The target is a 2'-5' RNA ligase from Pseudomonadota, or possibly one domain of it: MDGLIDCSKGPTVHPTLYTVAYPSCAPQDMLAIDTWRAANDPTGHALVRPHFTLVFASNAVDEATYLAHVAAVAARTAPITFHCRYAMLGADAHSPRAHAYLVPDEGYAALSLLHDALYTGALADALRLDLPYTPHITVGTFESAPMARAWCAERNQAGVSVPGQVAALWVGQVVDGRFEHRGQFDLMG

The starting design is a minibinder of 63 residues: RSIAELVSNLSGEDMDRLLDEAVSYMDNNKDLSYLMYILKDVKGFDDDDIKEIFRFLIRLIYL

This is the structural model for those sequences.
Amino acid sequence: MDGLIDCSKGPTVHPTLYTVAYPSCAPQDMLAIDTWRAANDPTGHALVRPHFTLVFASNAVDEATYLAHVAAVAARTAPITFHCRYAMLGADAHSPRAHAYLVPDEGYAALSLLHDALYTGALADALRLDLPYTPHITVGTFESAPMARAWCAERNQAGVSVPGQVAALWVGQVVDGRFEHRGQFDLMG
Amino acid sequence: RSIAELVSNLSGEDMDRLLDEAVSYMDNNKDLSYLMYILKDVKGFDDDDIKEIFRFLIRLIYL
């Protein structure tokens, strides 16, 4: 009877896991993304490298089952070449904050289909239908939509052209304010 | 108070547990009573800070 902590939690005791892909881009592009994240999203920058999120936080599935599922999807998915062509304003449904995203032109469909493939089998019931999936790299979080809009407008006026590749899926967990990896699965399809 | 300052006042174990509870609420419609008890009664955050911490947890869910 630890009345403050429910040690009898059932299946929700599984680790909270994510699946991400890390873009490989030219060094000058990676530096620019890091610089923007350090300035505009220091908390996110400290937490995790620039990434596409493919499976959002879920604790519904035990780790071994989760990793086996991601491995299987990775084994049948070819590496994805992408090209981010603009900065997109993102809304935060739960606060007045807003985001700036880099969004691919080339690679959009492949990343979106990879997201859909991951939300099958063991992960099928983990899909949330809050918003349509938009593959993106977060490059800023701002206190208001006007601020995010202004940043995106300036970036688009200067031009956005960030080609790259994703070649692996990474499963991880947030531990002590850092994204710690639990597995790496090369795209081998 | 900035979210970075608020998060710095939480241990890593606290953050991990709060994230797990937020995910369970979002996915399984789990009651928030335990999460609110920890934030209000154990950690002593006021309502405005709790709103900011909860917003941060939701953002973490959508990493």

Two binder helices face the site. On helix 2, binder L19, D20, V23 and D27 meet target T16, V174, R128 and the A57 to N59 loop. On helix 4, binder E52 and R59 form salt bridges with target R97 and D41, respectively, while binder R55 and I58 lie against target H94. The binder ends at L63, which rests among target Y18, L47 and F179.

Every structure and every change in binding here comes from computation, not measurement. Substitutions are always in the binder, and each design is built on and compared with the baseline, the best design so far.

## Design 1: L19F, R59K, L60R

I'd call L19F with R59K and L60R a heavy loser for predicted binding. In the baseline, binder L19 sits against target T16 and V174, binder R59 pairs with target D41, and the backbone of binder L60 hydrogen-bonds to target Y18. The variant cannot be placed reliably on the target, so there are no new contacts to compare, and no single substitution can be blamed.

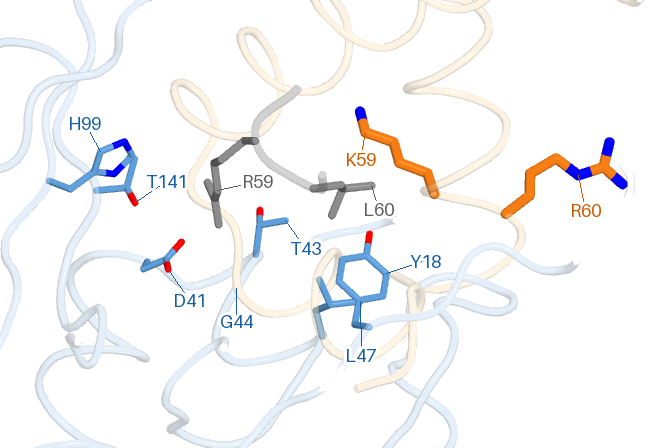
R59K and L60R are overlaid on the baseline pose near target Y18, D41 and L47, with old side chains gray, new ones orange and target residues blue. These views use one predicted model apiece and draw its polar contacts as dashes; the description keeps to bonds found in a majority of the models.

## Design 2: L60N

Binding-wise, the L60N variant is predicted to be severely impaired, and it has no dependable pose. Asparagine could in principle make the same backbone hydrogen bond to target Y18 that leucine does. This suggests that the side chain matters too, perhaps because leucine's hydrophobic bulk helps seat the end of helix 4.

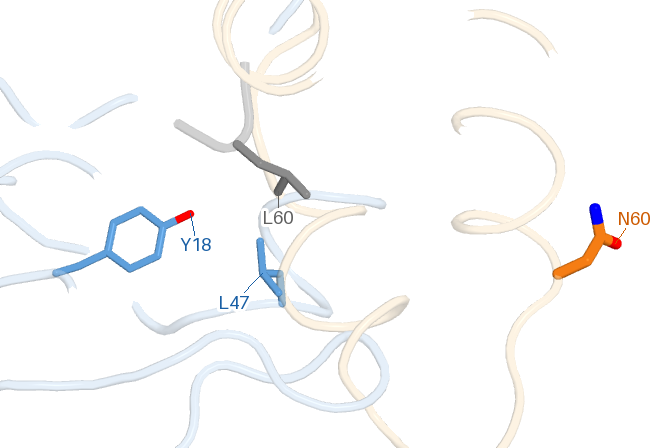
L60N is overlaid on the baseline pose beside target Y18 and L47.

## Design 3: E21D, D27Q, K30E

Set against the baseline, the E21D, D27Q, K30E variant is predicted to bind far worse. Its placement is uncertain. Of the three original residues, only binder D27 holds a steady contact, a salt bridge to target R128. Glutamine lacks that charge, which is a plausible cause, although the shorter acid at 21 and the reversed charge at 30 may contribute.

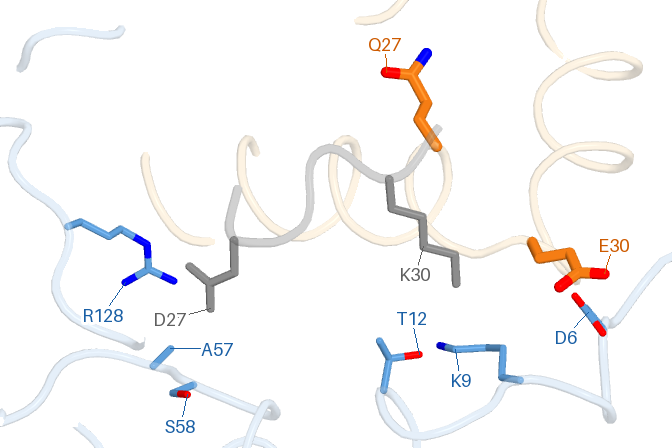
D27Q and K30E are overlaid on the baseline pose, with target K9, S58 and R128.

## Design 4: Y37F, E52D, Y62A

I'd expect Y37F with E52D and Y62A to lose badly at binding the target. No trustworthy pose emerges. Alanine removes the ring of binder Y62, which lies against target F56 and R128 and hydrogen-bonds to target D130. E52D shortens the acid that reaches target R97, while binder Y37 has no steady contact to lose. Either helix 4 substitution could account for the drop.

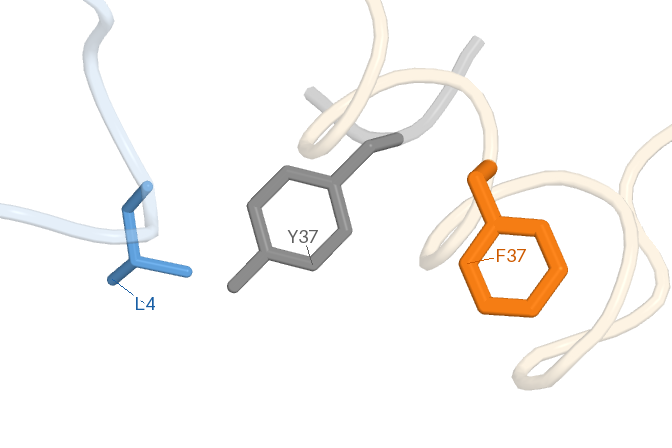
Y37F is overlaid on the baseline pose near target L4.

## Design 5: I3M, L19V, I61V

In modelled binding, the I3M, L19V, I61V variant is greatly impaired. Binder V19 keeps target T16 but no longer reaches target V174. Binder V61 only grazes target F56, giving up the packing and backbone hydrogen bond with target A57, and binder M3 makes no lasting contact. The pose shifts, bringing binder Y25 and M26 against target H94, but this apparently does not make up for the losses.

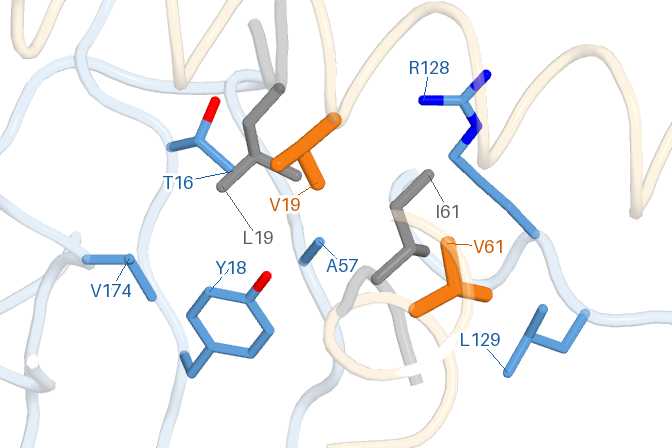
I61V and L19V are shown with target T16, Y18, A57 and V174.

## Design 6: I3V, D16E, L60I

Compared with the baseline, the I3V, D16E, L60I variant has far worse computed binding. Binder V3 loses a faint touch on target T43, and binder E16 still puts a negative charge near target D176. Binder I60 keeps the backbone hydrogen bond to target Y18 and adds packing against target L47. These contacts do not explain so large a loss.

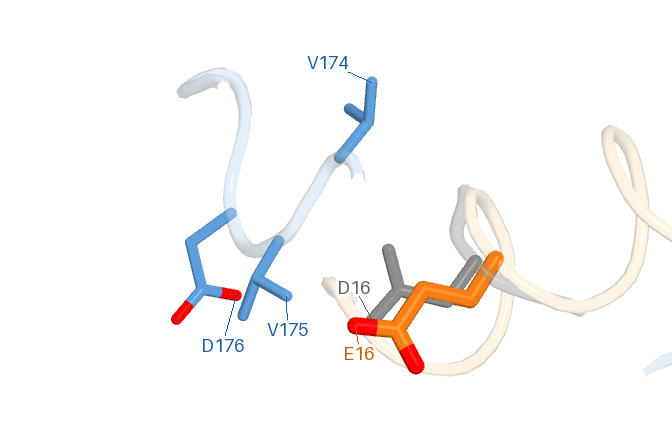
D16E is shown beside target V174, V175 and D176.

## Design 7: D16Y, S24A, L63I

I'd call D16Y with S24A and L63I a loser for predicted binding. Binder Y16 removes the like-charge pairing with target D176 but only skims target V174 and V175, and binder A24 loses light contacts with target T12 and N59. In a shifted pose, binder I63 keeps target Y18 and F179 and gains a backbone hydrogen bond to target T53, but leaves target L47. Isoleucine may fit this hydrophobic patch less well, though its effect is not isolated.

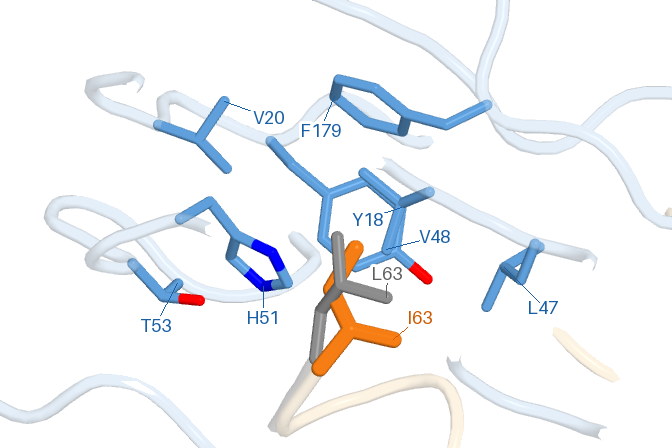
L63I is shown among target Y18, L47, H51, T53 and F179.

## Design 8: D27W, K30A, I61L

Binding-wise, the D27W, K30A, I61L variant is modelled as badly impaired, with no reliable placement. Tryptophan puts a bulky neutral ring where binder D27 pairs with target R128, and I61L reshapes the side chain lying on target A57. Binder K30 has no steady contact in the baseline. The result is consistent with a preference for aspartate at 27 or isoleucine at 61, without separating the two.

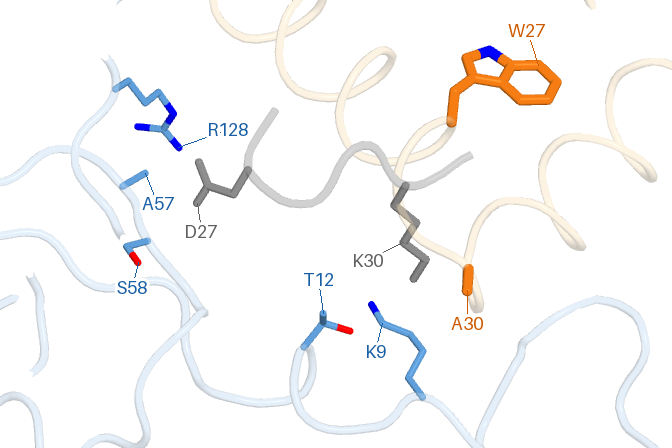
D27W and K30A are overlaid on the baseline pose, with target K9, S58 and R128.

## Design 9: L19F, I38V, L63V

Weighed against the baseline, the L19F, I38V, L63V variant is predicted to bind worse. Binder F19 trades target V174 for target Y18 and A57, and binder V38 settles against target L4. The shorter binder V63 gains a backbone hydrogen bond to target T53 but loses target F179. Binder R59 also exchanges its salt bridge with target D41 for a hydrogen bond to target H99. The lost contacts may be worth more than their replacements.

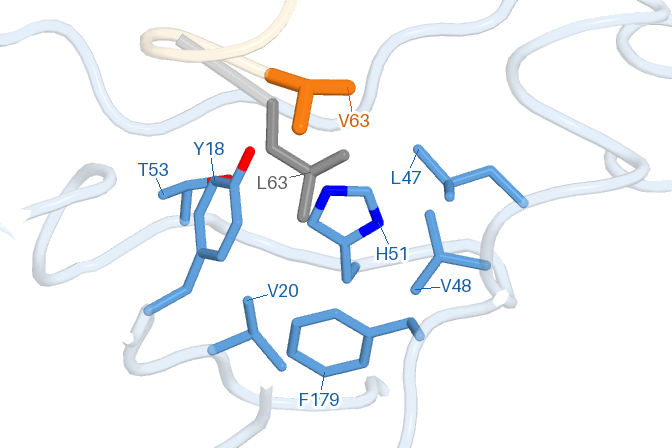
L63V is shown among target Y18, L47, H51, T53 and F179.

## Design 10: V23A, Y25F, I38F

I'd call V23A with Y25F and I38F a winner for predicted binding. Binder V23 presses on target A57, S58 and N59, whereas alanine only brushes that loop. Neither new phenylalanine touches the target steadily, and binder R17 gains packing against target K9. A smaller residue at 23 might let helix 2 settle, or the rings might firm up the binder's own fold, but the contacts give no clear explanation. All three substitutions carry forward into the new baseline.

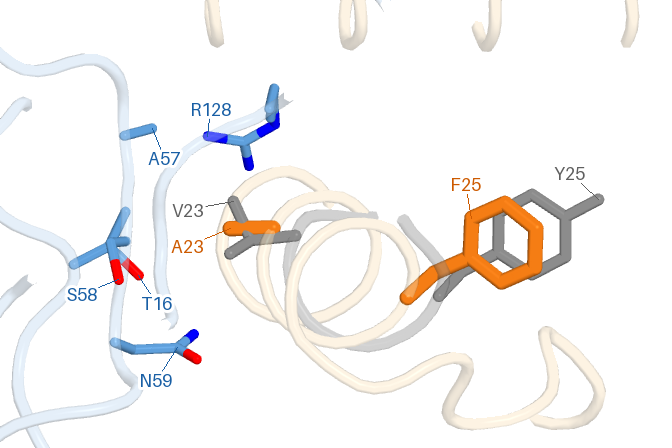
V23A and Y25F are shown with target T16, A57, S58, N59 and R128.

## Design 11: E21D, R55Y, L63M

In computed binding, the E21D, R55Y, L63M variant is impaired. Binder Y55 lies along target S95, P96 and R97 but lacks arginine's hydrogen bond to the backbone of target H94. Binder M63 keeps target Y18, L47 and F179 while losing packing against target V48 and H51, and binder D21 drops a slight contact with target T12. The pose shifts too, so the cost may be spread over several positions.

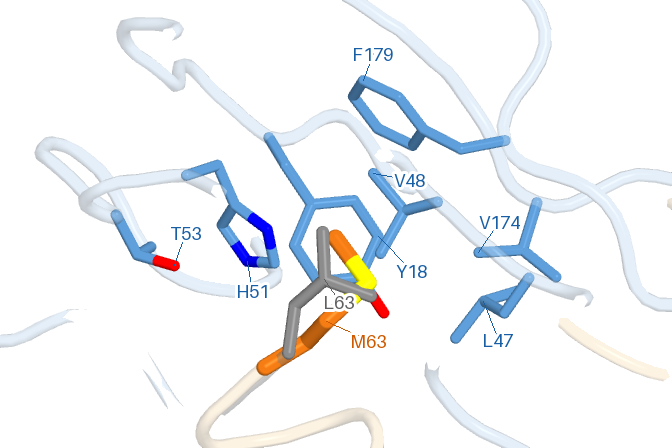
L63M is shown among target Y18, L47, V48, H51 and F179.

## Design 12: I58M

Set against the baseline, the I58M variant is predicted to bind better. Binder I58 hardly reaches target H94 in that baseline, while methionine packs against it. The longer, flexible side chain probably adapts better to the histidine ring. Elsewhere, binder A23 now rests on target A57, binder K30 hydrogen-bonds to the backbone of target G10, and the backbone of binder L63 bonds to target T53, although binder R17 leaves target K9. As the only substitution, I58M earns the credit, and it joins the baseline.

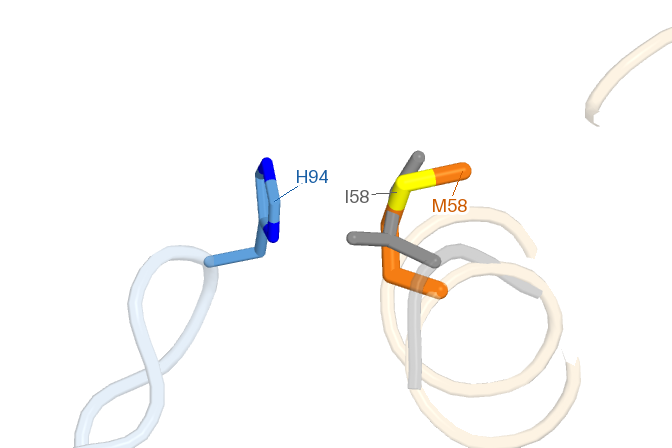
I58M is shown beside target H94.

## Design 13: R17H, E21D, L60V

I'd expect R17H with E21D and L60V to be a heavy loser for binding. Binder H17 has no steady contact, and binder D21 just grazes target K9. Binder V60 keeps the backbone hydrogen bond to target Y18 and adds packing against target L47 and V174. However, binder D16 loses target V175 and D176, and binder A23 loses target A57. As with L60I, extra packing at 60 accompanies a much poorer result. Both replacements branch next to the backbone, which may suit the helix less well, though neither is tested alone.

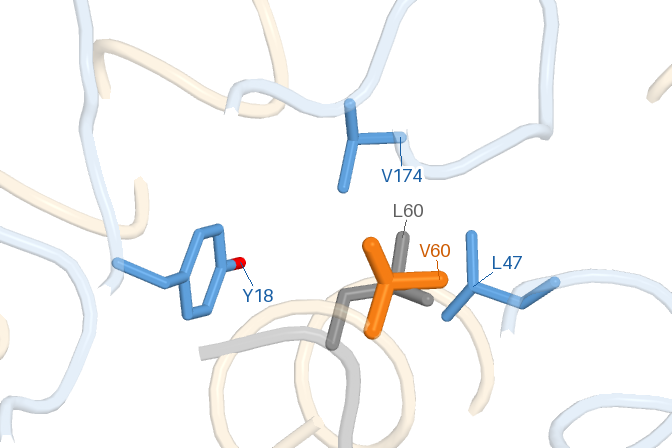
L60V is shown with target Y18, L47 and V174.

## Design 14: R55N, M58S, L63K

Binding-wise, the R55N, M58S, L63K variant is predicted to be severely impaired, and its pose is unresolved. R55N and M58S shorten two side chains that engage target H94. L63K brings a charge to the position surrounded by target Y18, L47, V48 and F179, where burying it would probably be costly. Any of the three could contribute.

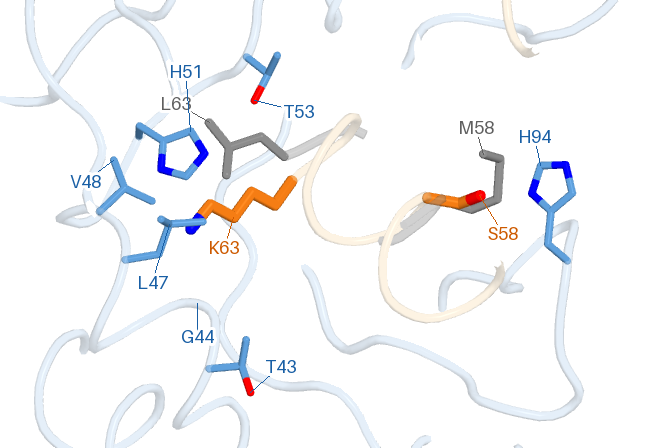
L63K and M58S are overlaid on the baseline pose, with target L47, V48, H51 and H94.

## Design 15: R59Y

Compared with the baseline, the R59Y variant has far worse modelled binding. Tyrosine hydrogen-bonds to target D41 and packs against target D41, T43 and G44, but it cannot form arginine's salt bridge. The pose shifts, and binder D16 and L19 move from the target's V174 to D176 stretch toward target T16. This lone substitution suggests that a neutral hydrogen bond and added packing are a poor exchange for arginine's charge and reach.

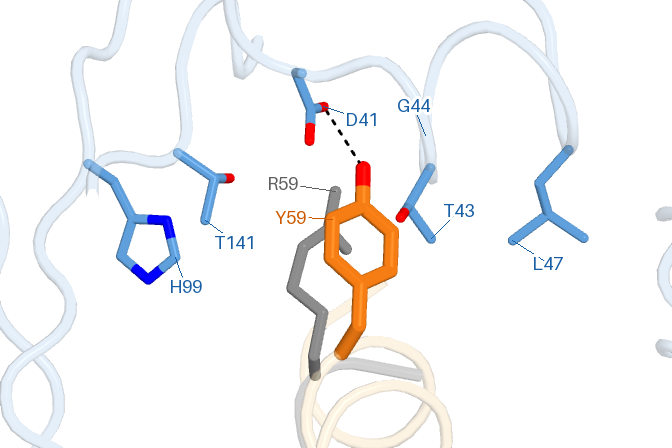
R59Y is shown with target D41, T43, G44 and H99.

## Design 16: S24A, K30N, Y62K

I'd call S24A with K30N and Y62K a loser for predicted binding, by a wide margin. Binder A24 and N30 lose hydrogen bonds to target N59 and the backbone of target G10, respectively. The binder adopts a different pose, in which its K62 bonds to the backbone of target A91 and forms a salt bridge with target D92. These gains apparently cannot offset the lost hydrogen bonds and the tyrosine's packing against target F56 and H94.

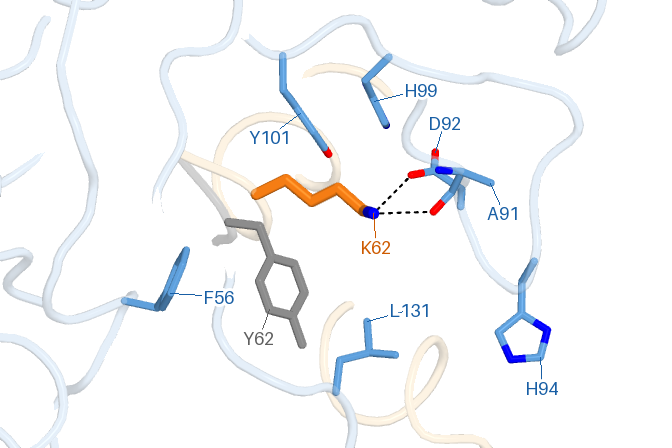
Y62K is shown with target F56, A91, D92 and H94.

## What this target wants from a binder

The best design carries V23A, Y25F, I38F and I58M. Its interface is modelled with confidence, and it is predicted to bind far better than the start.

Its sequence is: RSIAELVSNLSGEDMDRLLDEAASFMDNNKDLSYLMYFLKDVKGFDDDDIKEIFRFLMRLIYL

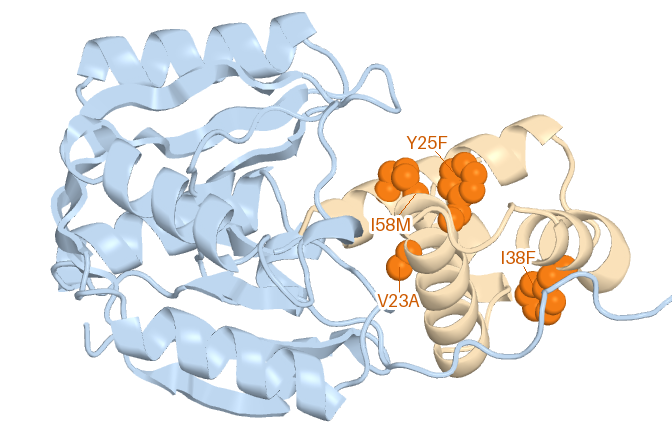
The whole final complex is shown with the target pale blue, the binder pale orange and the side chains that differ from the start as orange spheres.

The predictions favor an interface anchored by the end of helix 4. The clearest evidence comes from single substitutions, which favor flexible methionine at binder 58 against target H94, arginine at binder 59 opposite target D41, and leucine at binder 60 near target Y18. Combined substitutions suggest keeping binder I61 on target A57, the ring of binder Y62 against target F56 and H94, and binder L63 among target Y18, L47, V48 and F179. They also lean toward keeping binder E52 for target R97 and binder R55 for the backbone of target H94.

On helix 2, the favored design has binder L19 against target V174 and small or short polar side chains, binder D20, A23, S24 and D27, along the target's A57 to A60 loop. Here binder D27 hydrogen-bonds to that loop instead of pairing with target R128. Binder A23, F25 and F38 are supported only as a group.

The predictions disfavor designs that neutralize binder 27 or 59, remove the ring at 62, or replace the leucines at 60 and 63, even with similar hydrophobic residues. A new contact is no guarantee of better predicted binding, especially when established contacts disappear elsewhere.